The site on this target, a bis(5'-nucleosyl)-tetraphosphatase [asymmetrical] from the Parcubacteria group, mixes nonpolar and aromatic side chains on β-strands with lysines, arginines and serines. A binder has to cover the greasy groups without depriving the polar ones of partners. Ours is an 82-residue helical minibinder that approaches with its first and third helices.

Target sequence: MPSQISAGIVIFRRTKEGIKFLFLYHGRGYWNFPKGKIESRERSLETAFREVSEETGLRRRDLKILSGFKVYDRYFFVQGKDKISKLVIFFLAETNRSHIRVSHEHEGYAWFNFREIMKVLKHKNTQLILKKAYEYLKKTEGNNEKPKEEAQVKEAFPVEKMENPTA

Starting binder: MKTYEELGDEIEILIEEIILNIDERSPEELLERFENLVSLFIELVERAGGDEDDEEQIEEFFEVLIFIFEIILIKFEEEKKR

The predicted pose of the binder on its target:
Amino acid sequence: MPSQISAGIVIFRRTKEGIKFLFLYHGRGYWNFPKGKIESRERSLETAFREVSEETGLRRRDLKILSGFKVYDRYFFVQGKDKISKLVIFFLAETNRSHIRVSHEHEGYAWFNFREIMKVLKHKNTQLILKKAYEYLKKTEGNNEKPKEEAQVKEAFPVEKMENPTA
Amino acid sequence: MKTYEELGDEIEILIEEIILNIDERSPEELLERFENLVSLFIELVERAGGDEDDEEQIEEFFEVLIFIFEIILIKFEEEKKR
């Protein structure tokens, strides 16, 4: 049984409106964290930085890793005749950079507060990883991210009309 | 005597070492490393302070241990079919 092993980073910013998380858009309503496969002889954090840089333009110096957070997304899937084990190691990092240079593989990006993105995420695994990050941030760093439901974020945040800001 | 934090760090290192080599090692070799991982996990649980952060980390590690063990069992089953 073959395995696939990836690493990625849940990236957040602190804004006047609270904490917002970076998501990359893959089209057809699919949002995900920056991540990619661990290459030969890489450690997981090295992979995470490399994949984030390739996918978002954010460099190691733009990211402050929160050392107390490391979580594992794990599942099996079938590809052709093979059952495949998949594991993704997720780190958590703060950035003060709002502008993202999205790679050609993605159709855009957006910064979401927790409630906004939970309404549009389709995969339970992605929801769980985000929930763990959100709960971690609430406990360890003090957090005013409990937005009122129906806040005016909808007016300023075009969730369904995300564009890829060019360079 | 290792601290809770030191044990957590060792567990994370061993998890990554097992996973990165999981396709290249025999199920017997993987089981030996898994036994070491379980021993570290038991020590971690014994050292836990009982707060919510420790409980969450222990749950995270436990789920990874289950996942690794499932992979090892599948590899033993594949070996028997050869």
């Amino acid at each position: 049984m073959p395995s696939q092993i990836s690493a990625g980073i849940v990236i957040f910013r602190r804004t006047k409106e609270g904490i917002k998380f970076l998501f990359l858009y893959h089209g057809r309503g699919y949002w995900n964290f920056p991540k990619g496969k661990i290459e030969s002889r890489e450690r997981s954090l090295e992979t995470a930085f490399r994949e984030v840089s390739e996918e978002t333009g954010l460099r190691r110096r733009d990211l402050k890793i929160l050392s107390g957070f490391k979580v594992y997304d794990r599942y099996f899937f079938v590809q052709g005749k093979d059952k495949i084990s998949k594991l993704v190691i997720f780190f958590l990092a703060e950035t003060n950079r709002s502008h993202i240079r999205v790679s050609h593989e993605h159709e855009g990006y957006a910064w979401f507060n927790f409630r906004e993105i939970m309404k549009v995420l389709k995969h339970k695994n992605t929801q769980l990883i985000l929930k763990k990050a959100y709960e971690y941030l609430k406990k360890t760093e003090g957090n005013n991210e409990k937005p009122k439901e129906e806040a005016q974020v909808k007016e300023a945040f075009p969730v369904e009309k995300m564009e890829n800001p060019t360079a | 005597m290792k601290t809770y934090e030191e044990l957590g760090d060792e567990i994370e290192i061993l998890i990554e070492e097992i996973i990165l080599n999981i396709d290249e090692r025999s199920p017997e070799e993987l089981l030996e490393r898994f036994e070491n991982l379980v021993s570290l996990f038991i020590e971690l649980v014994e050292r836990a302070g009982g707060d919510e952060d420790d409980e969450e980390q222990i749950e995270e590690f436990f789920e990874v241990l289950i996942f690794i063990f499932e992979i090892i069992l599948i590899k033993f089953e594949e070996e028997k079919k050869r």

All structures and binding effects here are predicted by computer, and none is measured. Each variant is built on and compared with the template, the best design so far. Substitutions are always in the binder.

## Positions 12, 52 and 67

This variant has arginine in place of Glu12, phenylalanine in place of Glu52 and valine in place of Phe67. Glu12 forms a salt bridge with target Lys70, Glu52 grazes target Lys139, and Phe67 lies against target Arg74, Tyr75, Phe76, Ser85 and Leu87. The combination is computed to be strongly unfavorable, and no reliable binding mode emerges. Charge repulsion at 12 and lost bulk at 67 are both plausible causes.

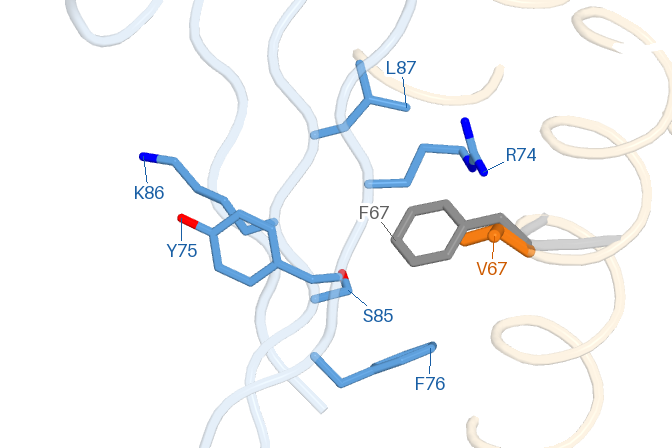
Valine in place of Phe67, overlaid on the template pose near Arg74, Phe76 and Leu87, with the old side chain gray, the new one orange and target residues blue. Only one of the repeated predictions is pictured each time, with dashes for its possible hydrogen bonds; the discussion ignores those that don't recur across predictions.

## Position 20

Histidine in place of Leu20 replaces a first-helix side chain resting on target Ile38. This is expected to reduce affinity. The histidine only brushes target Ile5, Ile38 and Glu39, and its polar ring is probably a poorer partner for isoleucines.

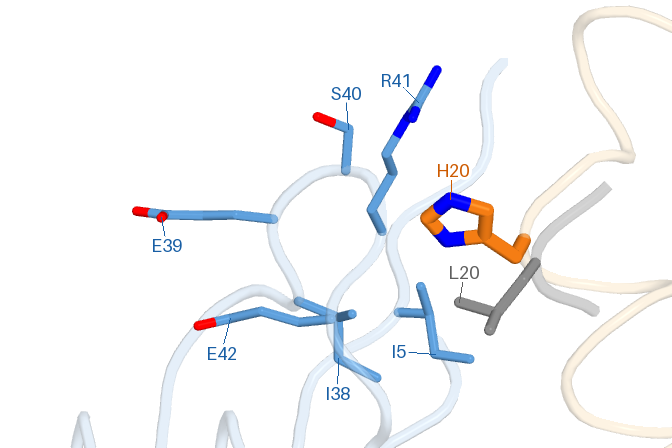
Histidine in place of Leu20, near target Ile5, Ile38 and Glu39.

## Positions 19, 63 and 70

Here we have methionine in place of Ile19, lysine in place of Glu63 and proline in place of Glu70. The old residues respectively touch target Ile5 and Leu87, pair with target Arg74, and lean on target Phe76. The set is computed to be roughly neutral, so the template stays. Methionine keeps both nonpolar contacts, lysine brings a like charge near Arg74, and proline leaves Phe76. New contacts, including binder Phe61 on target Tyr72, may offset the losses.

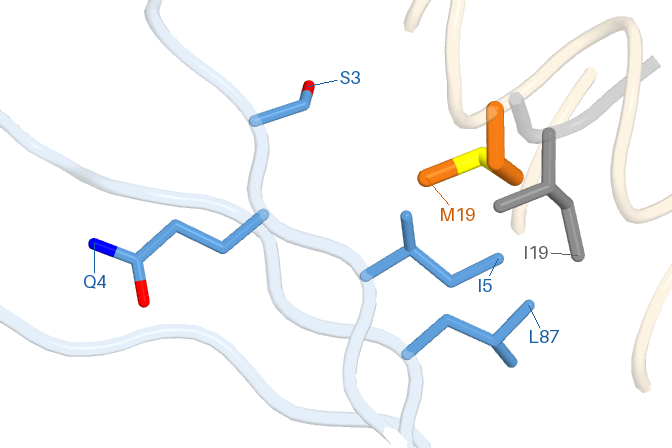
Methionine in place of Ile19, near target Ile5 and Leu87.

## Position 39

Glutamate in place of Ser39 alters a second-helix residue with no persistent target contact. Affinity is expected to stay about the same, and the template is kept. The glutamate finds no partner either, which probably explains the indifference.

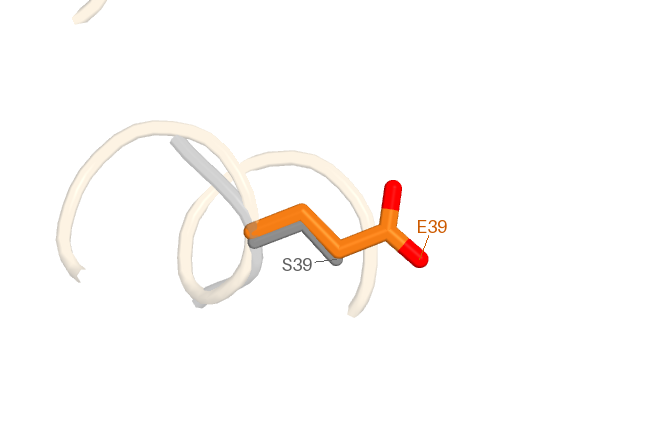
Glutamate in place of Ser39, with no target residue close enough to draw.

## Position 16

Glu16, on the first helix, hydrogen-bonds to the side chain and backbone of target Ser44. Arginine in place of Glu16 is computed to be unfavorable. It reaches target Ile5 and the backbone of target Ser40 and Glu42, but binder Ile15, Ile19 and Leu20 each lose a packing contact. The long, charged side chain seems to unsettle its nonpolar neighbors.

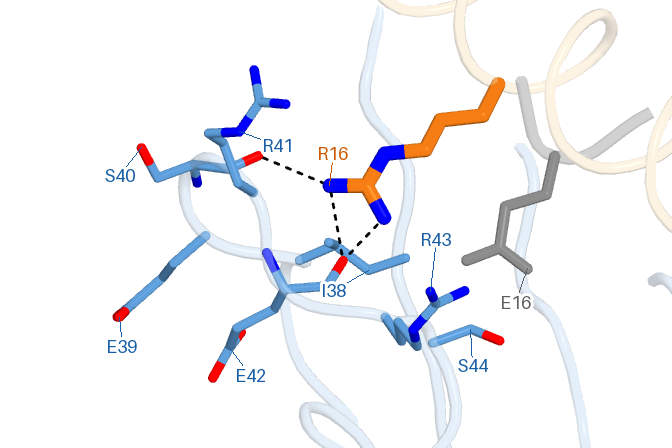
Arginine in place of Glu16, near target Ser40, Glu42 and Ser44.

## Position 70

With asparagine in place of Glu70, the third helix gives up a glutamate lying against target Phe76. The substitution is expected to reduce affinity. Asparagine makes no lasting target contact. Yet proline also lost Phe76, within a neutral variant, so the contacts do not fully explain this result.

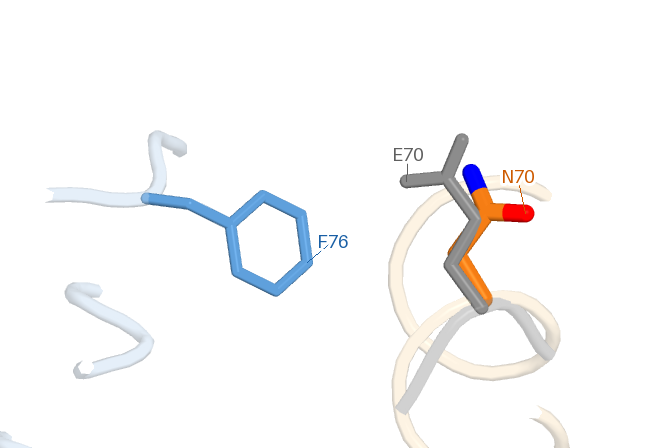
Asparagine in place of Glu70, beside target Phe76.

## Positions 19, 23 and 64

This variant carries alanine in place of Ile19, tyrosine in place of Asp23 and aspartate in place of Val64. Ile19 covers target Ile5 and Leu87, Asp23 touches target Pro2 and hydrogen-bonds to Ser3, and Val64 meets target Tyr72. Together they are expected to reduce affinity sharply, leaving no trustworthy model of the complex. Shrinking one nonpolar contact and charging another could both contribute, as could the bulky tyrosine.

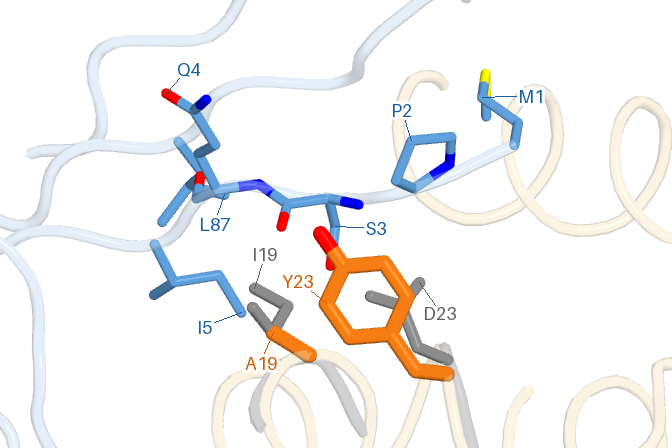
Alanine in place of Ile19 and tyrosine in place of Asp23, overlaid on the template pose near target Pro2, Ser3, Ile5 and Leu87.

## Positions 12, 22 and 52

Next come lysine in place of Glu12, proline in place of Ile22 and glycine in place of Glu52. Glu12 pairs with target Lys70, while the other two just skim target Ser3 and Lys139, respectively. The result is computed to be highly unfavorable, with no dependable placement of the binder. Lysine may repel Lys70, but proline and glycine also tend to destabilize helices.

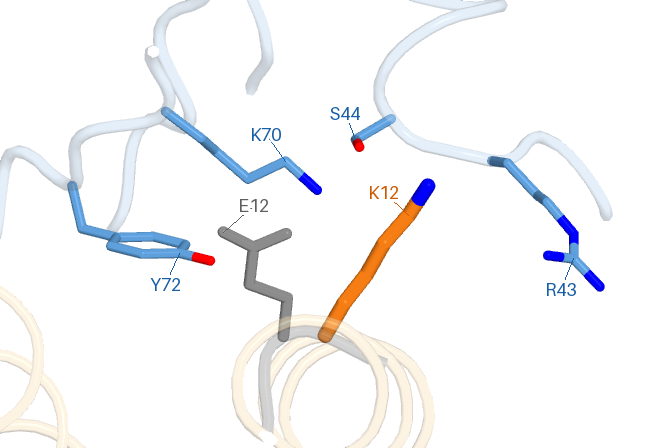
Lysine in place of Glu12, overlaid on the template pose near target Lys70 and Tyr72.

## Positions 9, 13 and 63

The substitutions are glutamate in place of Asp9, glutamine in place of Ile13 and glycine in place of Glu63. Only Glu63 contacts the target consistently, through packing and a salt bridge with Arg74. The trio is expected to enhance affinity and becomes the template. Gly63 hydrogen-bonds to Arg74 through its backbone, while positions 9 and 13 remain out of contact. The salt bridge appears dispensable, though no single substitution can take the credit.

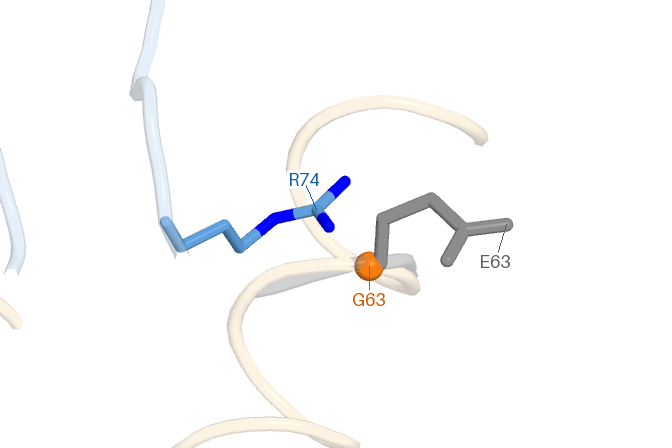
Glycine in place of Glu63, beside target Arg74.

## Position 19

Phenylalanine in place of Ile19 changes the side chain covering target Ile5 and Leu87. It is computed to be favorable and is carried forward. The ring keeps the same two partners and probably fills this nonpolar patch more completely, even though binder Phe67 loses touch with Leu87.

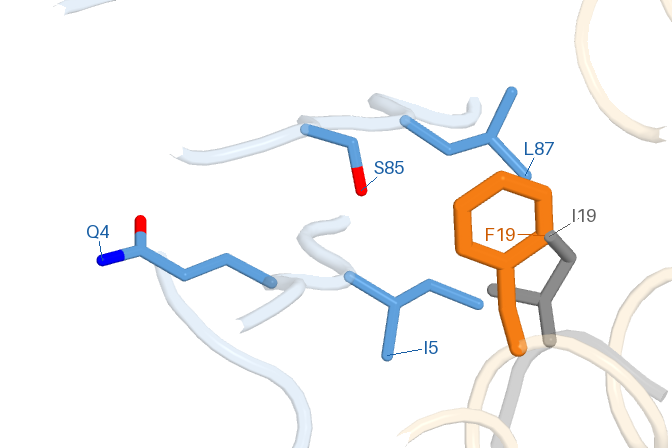
Phenylalanine in place of Ile19, near target Ile5 and Leu87.

## Positions 12, 19 and 23

Now the first helix has leucine in place of Glu12, glycine in place of Phe19 and tyrosine in place of Asp23. The old residues engage target Lys70, the Ile5–Leu87 patch, and Pro2 and Ser3, respectively. This variant is expected to reduce affinity greatly, and the binder shifts position. Leucine contacts target Lys70, Tyr72 and Ile89, but glycine scarcely reaches Ile5 and tyrosine keeps only Pro2. The leucine's packing apparently cannot make up for losing a ring, a salt bridge and a hydrogen bond.

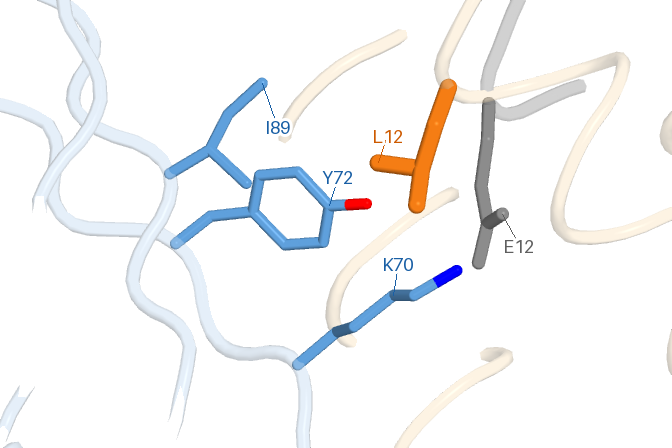
Leucine in place of Glu12, near target Lys70, Tyr72 and Ile89.

## Positions 12, 19 and 20

Consider proline in place of Glu12, asparagine in place of Phe19 and phenylalanine in place of Leu20. These remove the partners of target Lys70, of Ile5 and Leu87, and of Ile5 and Ile38, respectively. The combination is computed to be severely unfavorable, and no convincing complex forms. A proline within the helix and a polar amide on the greasy patch are both suspects, so the effect of Phe20 is unknown.

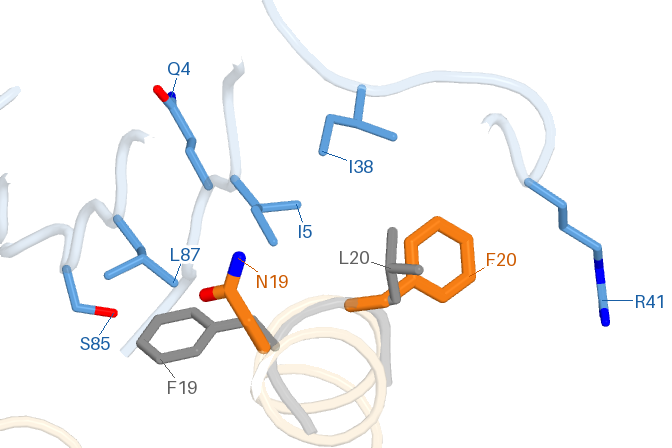
Asparagine in place of Phe19 and phenylalanine in place of Leu20, overlaid on the template pose near target Ile5, Ile38 and Leu87.

## Position 16 again

In the current template, Glu16 hydrogen-bonds to target Ser44 and touches Ile89. Isoleucine in place of Glu16 is expected to enhance affinity, giving a new template. It nestles among target Ile5, Ile38 and Ile89, while binder Glu12 takes over hydrogen bonding to Ser44 and adds a bond to target Tyr72. Three surrounding isoleucines probably suit a nonpolar residue better than either glutamate or arginine.

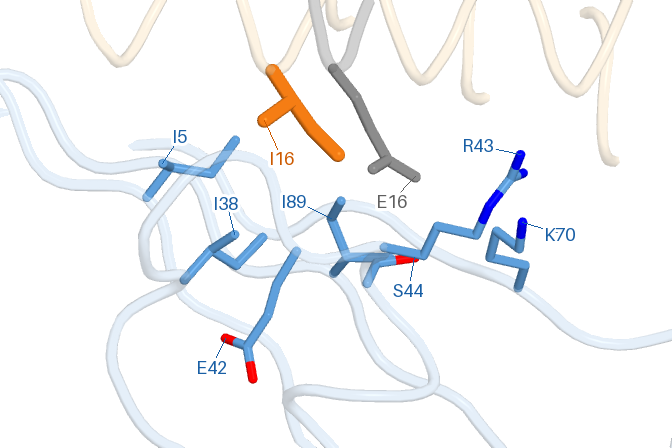
Isoleucine in place of Glu16, near target Ile5, Ile38, Ser44 and Ile89.

## Positions 19, 23 and 71

This variant combines leucine in place of Phe19, leucine in place of Asp23 and tyrosine in place of Ile71. Phe19 covers target Ile5 and Leu87, Asp23 now touches target Met1 and Pro2 and bonds to Met1's backbone, and Ile71 meets target Met1, Phe76 and Ser85. The set is computed to be very unfavorable. Leu19 keeps its partners, Leu23 loses the hydrogen bond, and Tyr71 leaves Phe76 while bonding to the backbone of Met1 and Pro2. Poorer nonpolar fit may contribute, but the contacts do not clearly account for so large a drop.

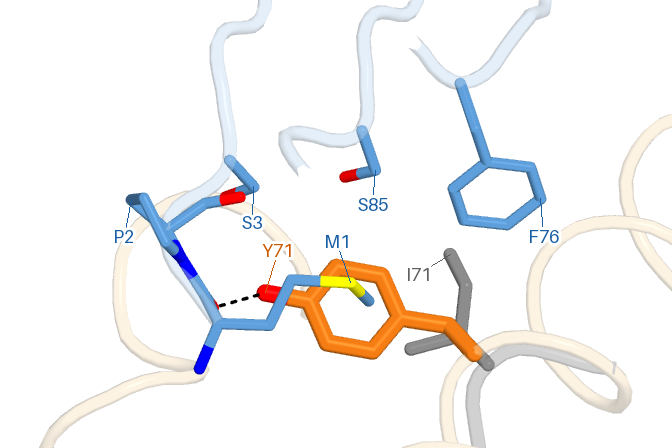
Tyrosine in place of Ile71, near target Met1, Pro2, Phe76 and Ser85.

## Position 52

Aspartate in place of Glu52 shortens a third-helix side chain that hardly reaches target Lys139. No real change in affinity is expected, and the template stands. Aspartate keeps both the charge and the marginal contact, which likely explains the tie.

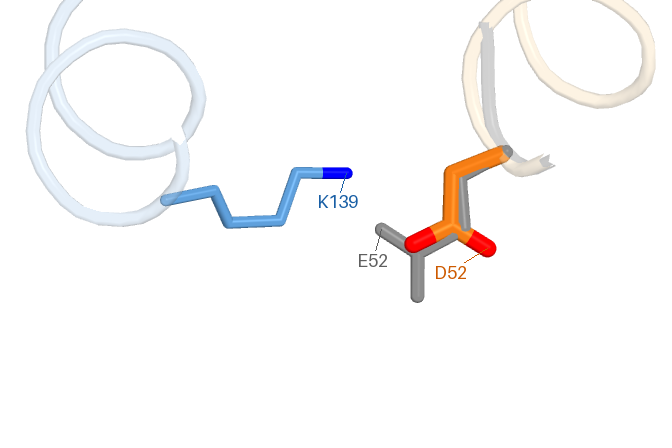
Aspartate in place of Glu52, near target Lys139.

## Position 74

Valine in place of Ile74 trims a third-helix residue touching target Met1 and Phe76. This is computed to be essentially neutral and is not adopted. Valine retains only Met1, suggesting that this position's contact with Phe76 adds little.

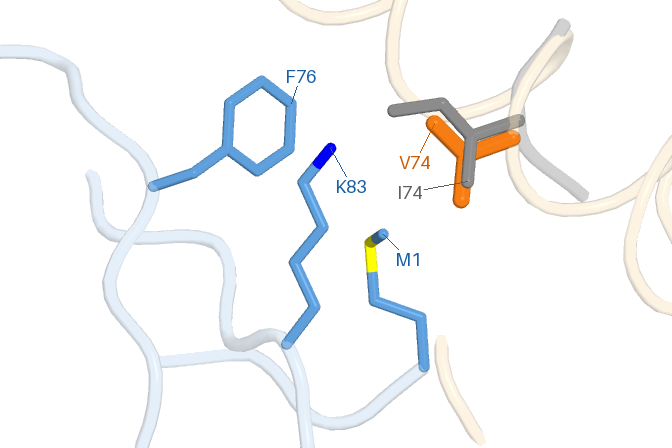
Valine in place of Ile74, near target Met1 and Phe76.

## What the predictions favor

The best design carries Glu9, Gln13, Ile16, Phe19 and Gly63. It is computed to be far more favorable than the start, with a confidently modelled interface.

Final binder: MKTYEELGEEIEQLIIEIFLNIDERSPEELLERFENLVSLFIELVERAGGDEDDEEQIEEFFGVLIFIFEIILIKFEEEKKR

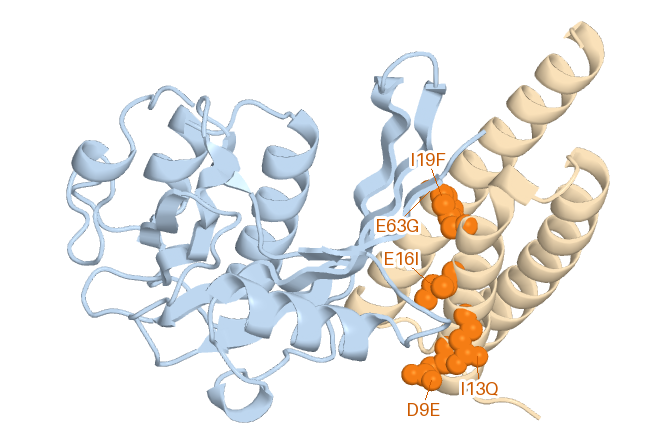
The final complex, with the target pale blue, the binder pale orange and side chains that differ from the start as orange spheres.

The predictions favor nonpolar first-helix residues over target Ile5, Ile38, Leu87 and Ile89. Single substitutions support isoleucine at binder position 16, phenylalanine at 19, and leucine over histidine at 20. On the third helix, Phe61 and Val64 cover target Tyr72, while Phe67 and Ile71 lie against target Phe76 and Ser85, though none was tested alone.

Acidic binder residues meet the target's lysines: Glu12 pairs with Lys70, Glu60 with Lys132, and Asp53 and Glu56 with Lys139. Target Arg74 seems to need no acidic partner, and binder positions 39, 52 and 74 tolerate the substitutions tried singly.

The predictions argue against arginine at binder position 16, histidine at 20 and asparagine at 70. Replacing Glu12 or Asp23, or putting a tiny or polar residue at 19, also looks risky, although those substitutions were seen only in combinations.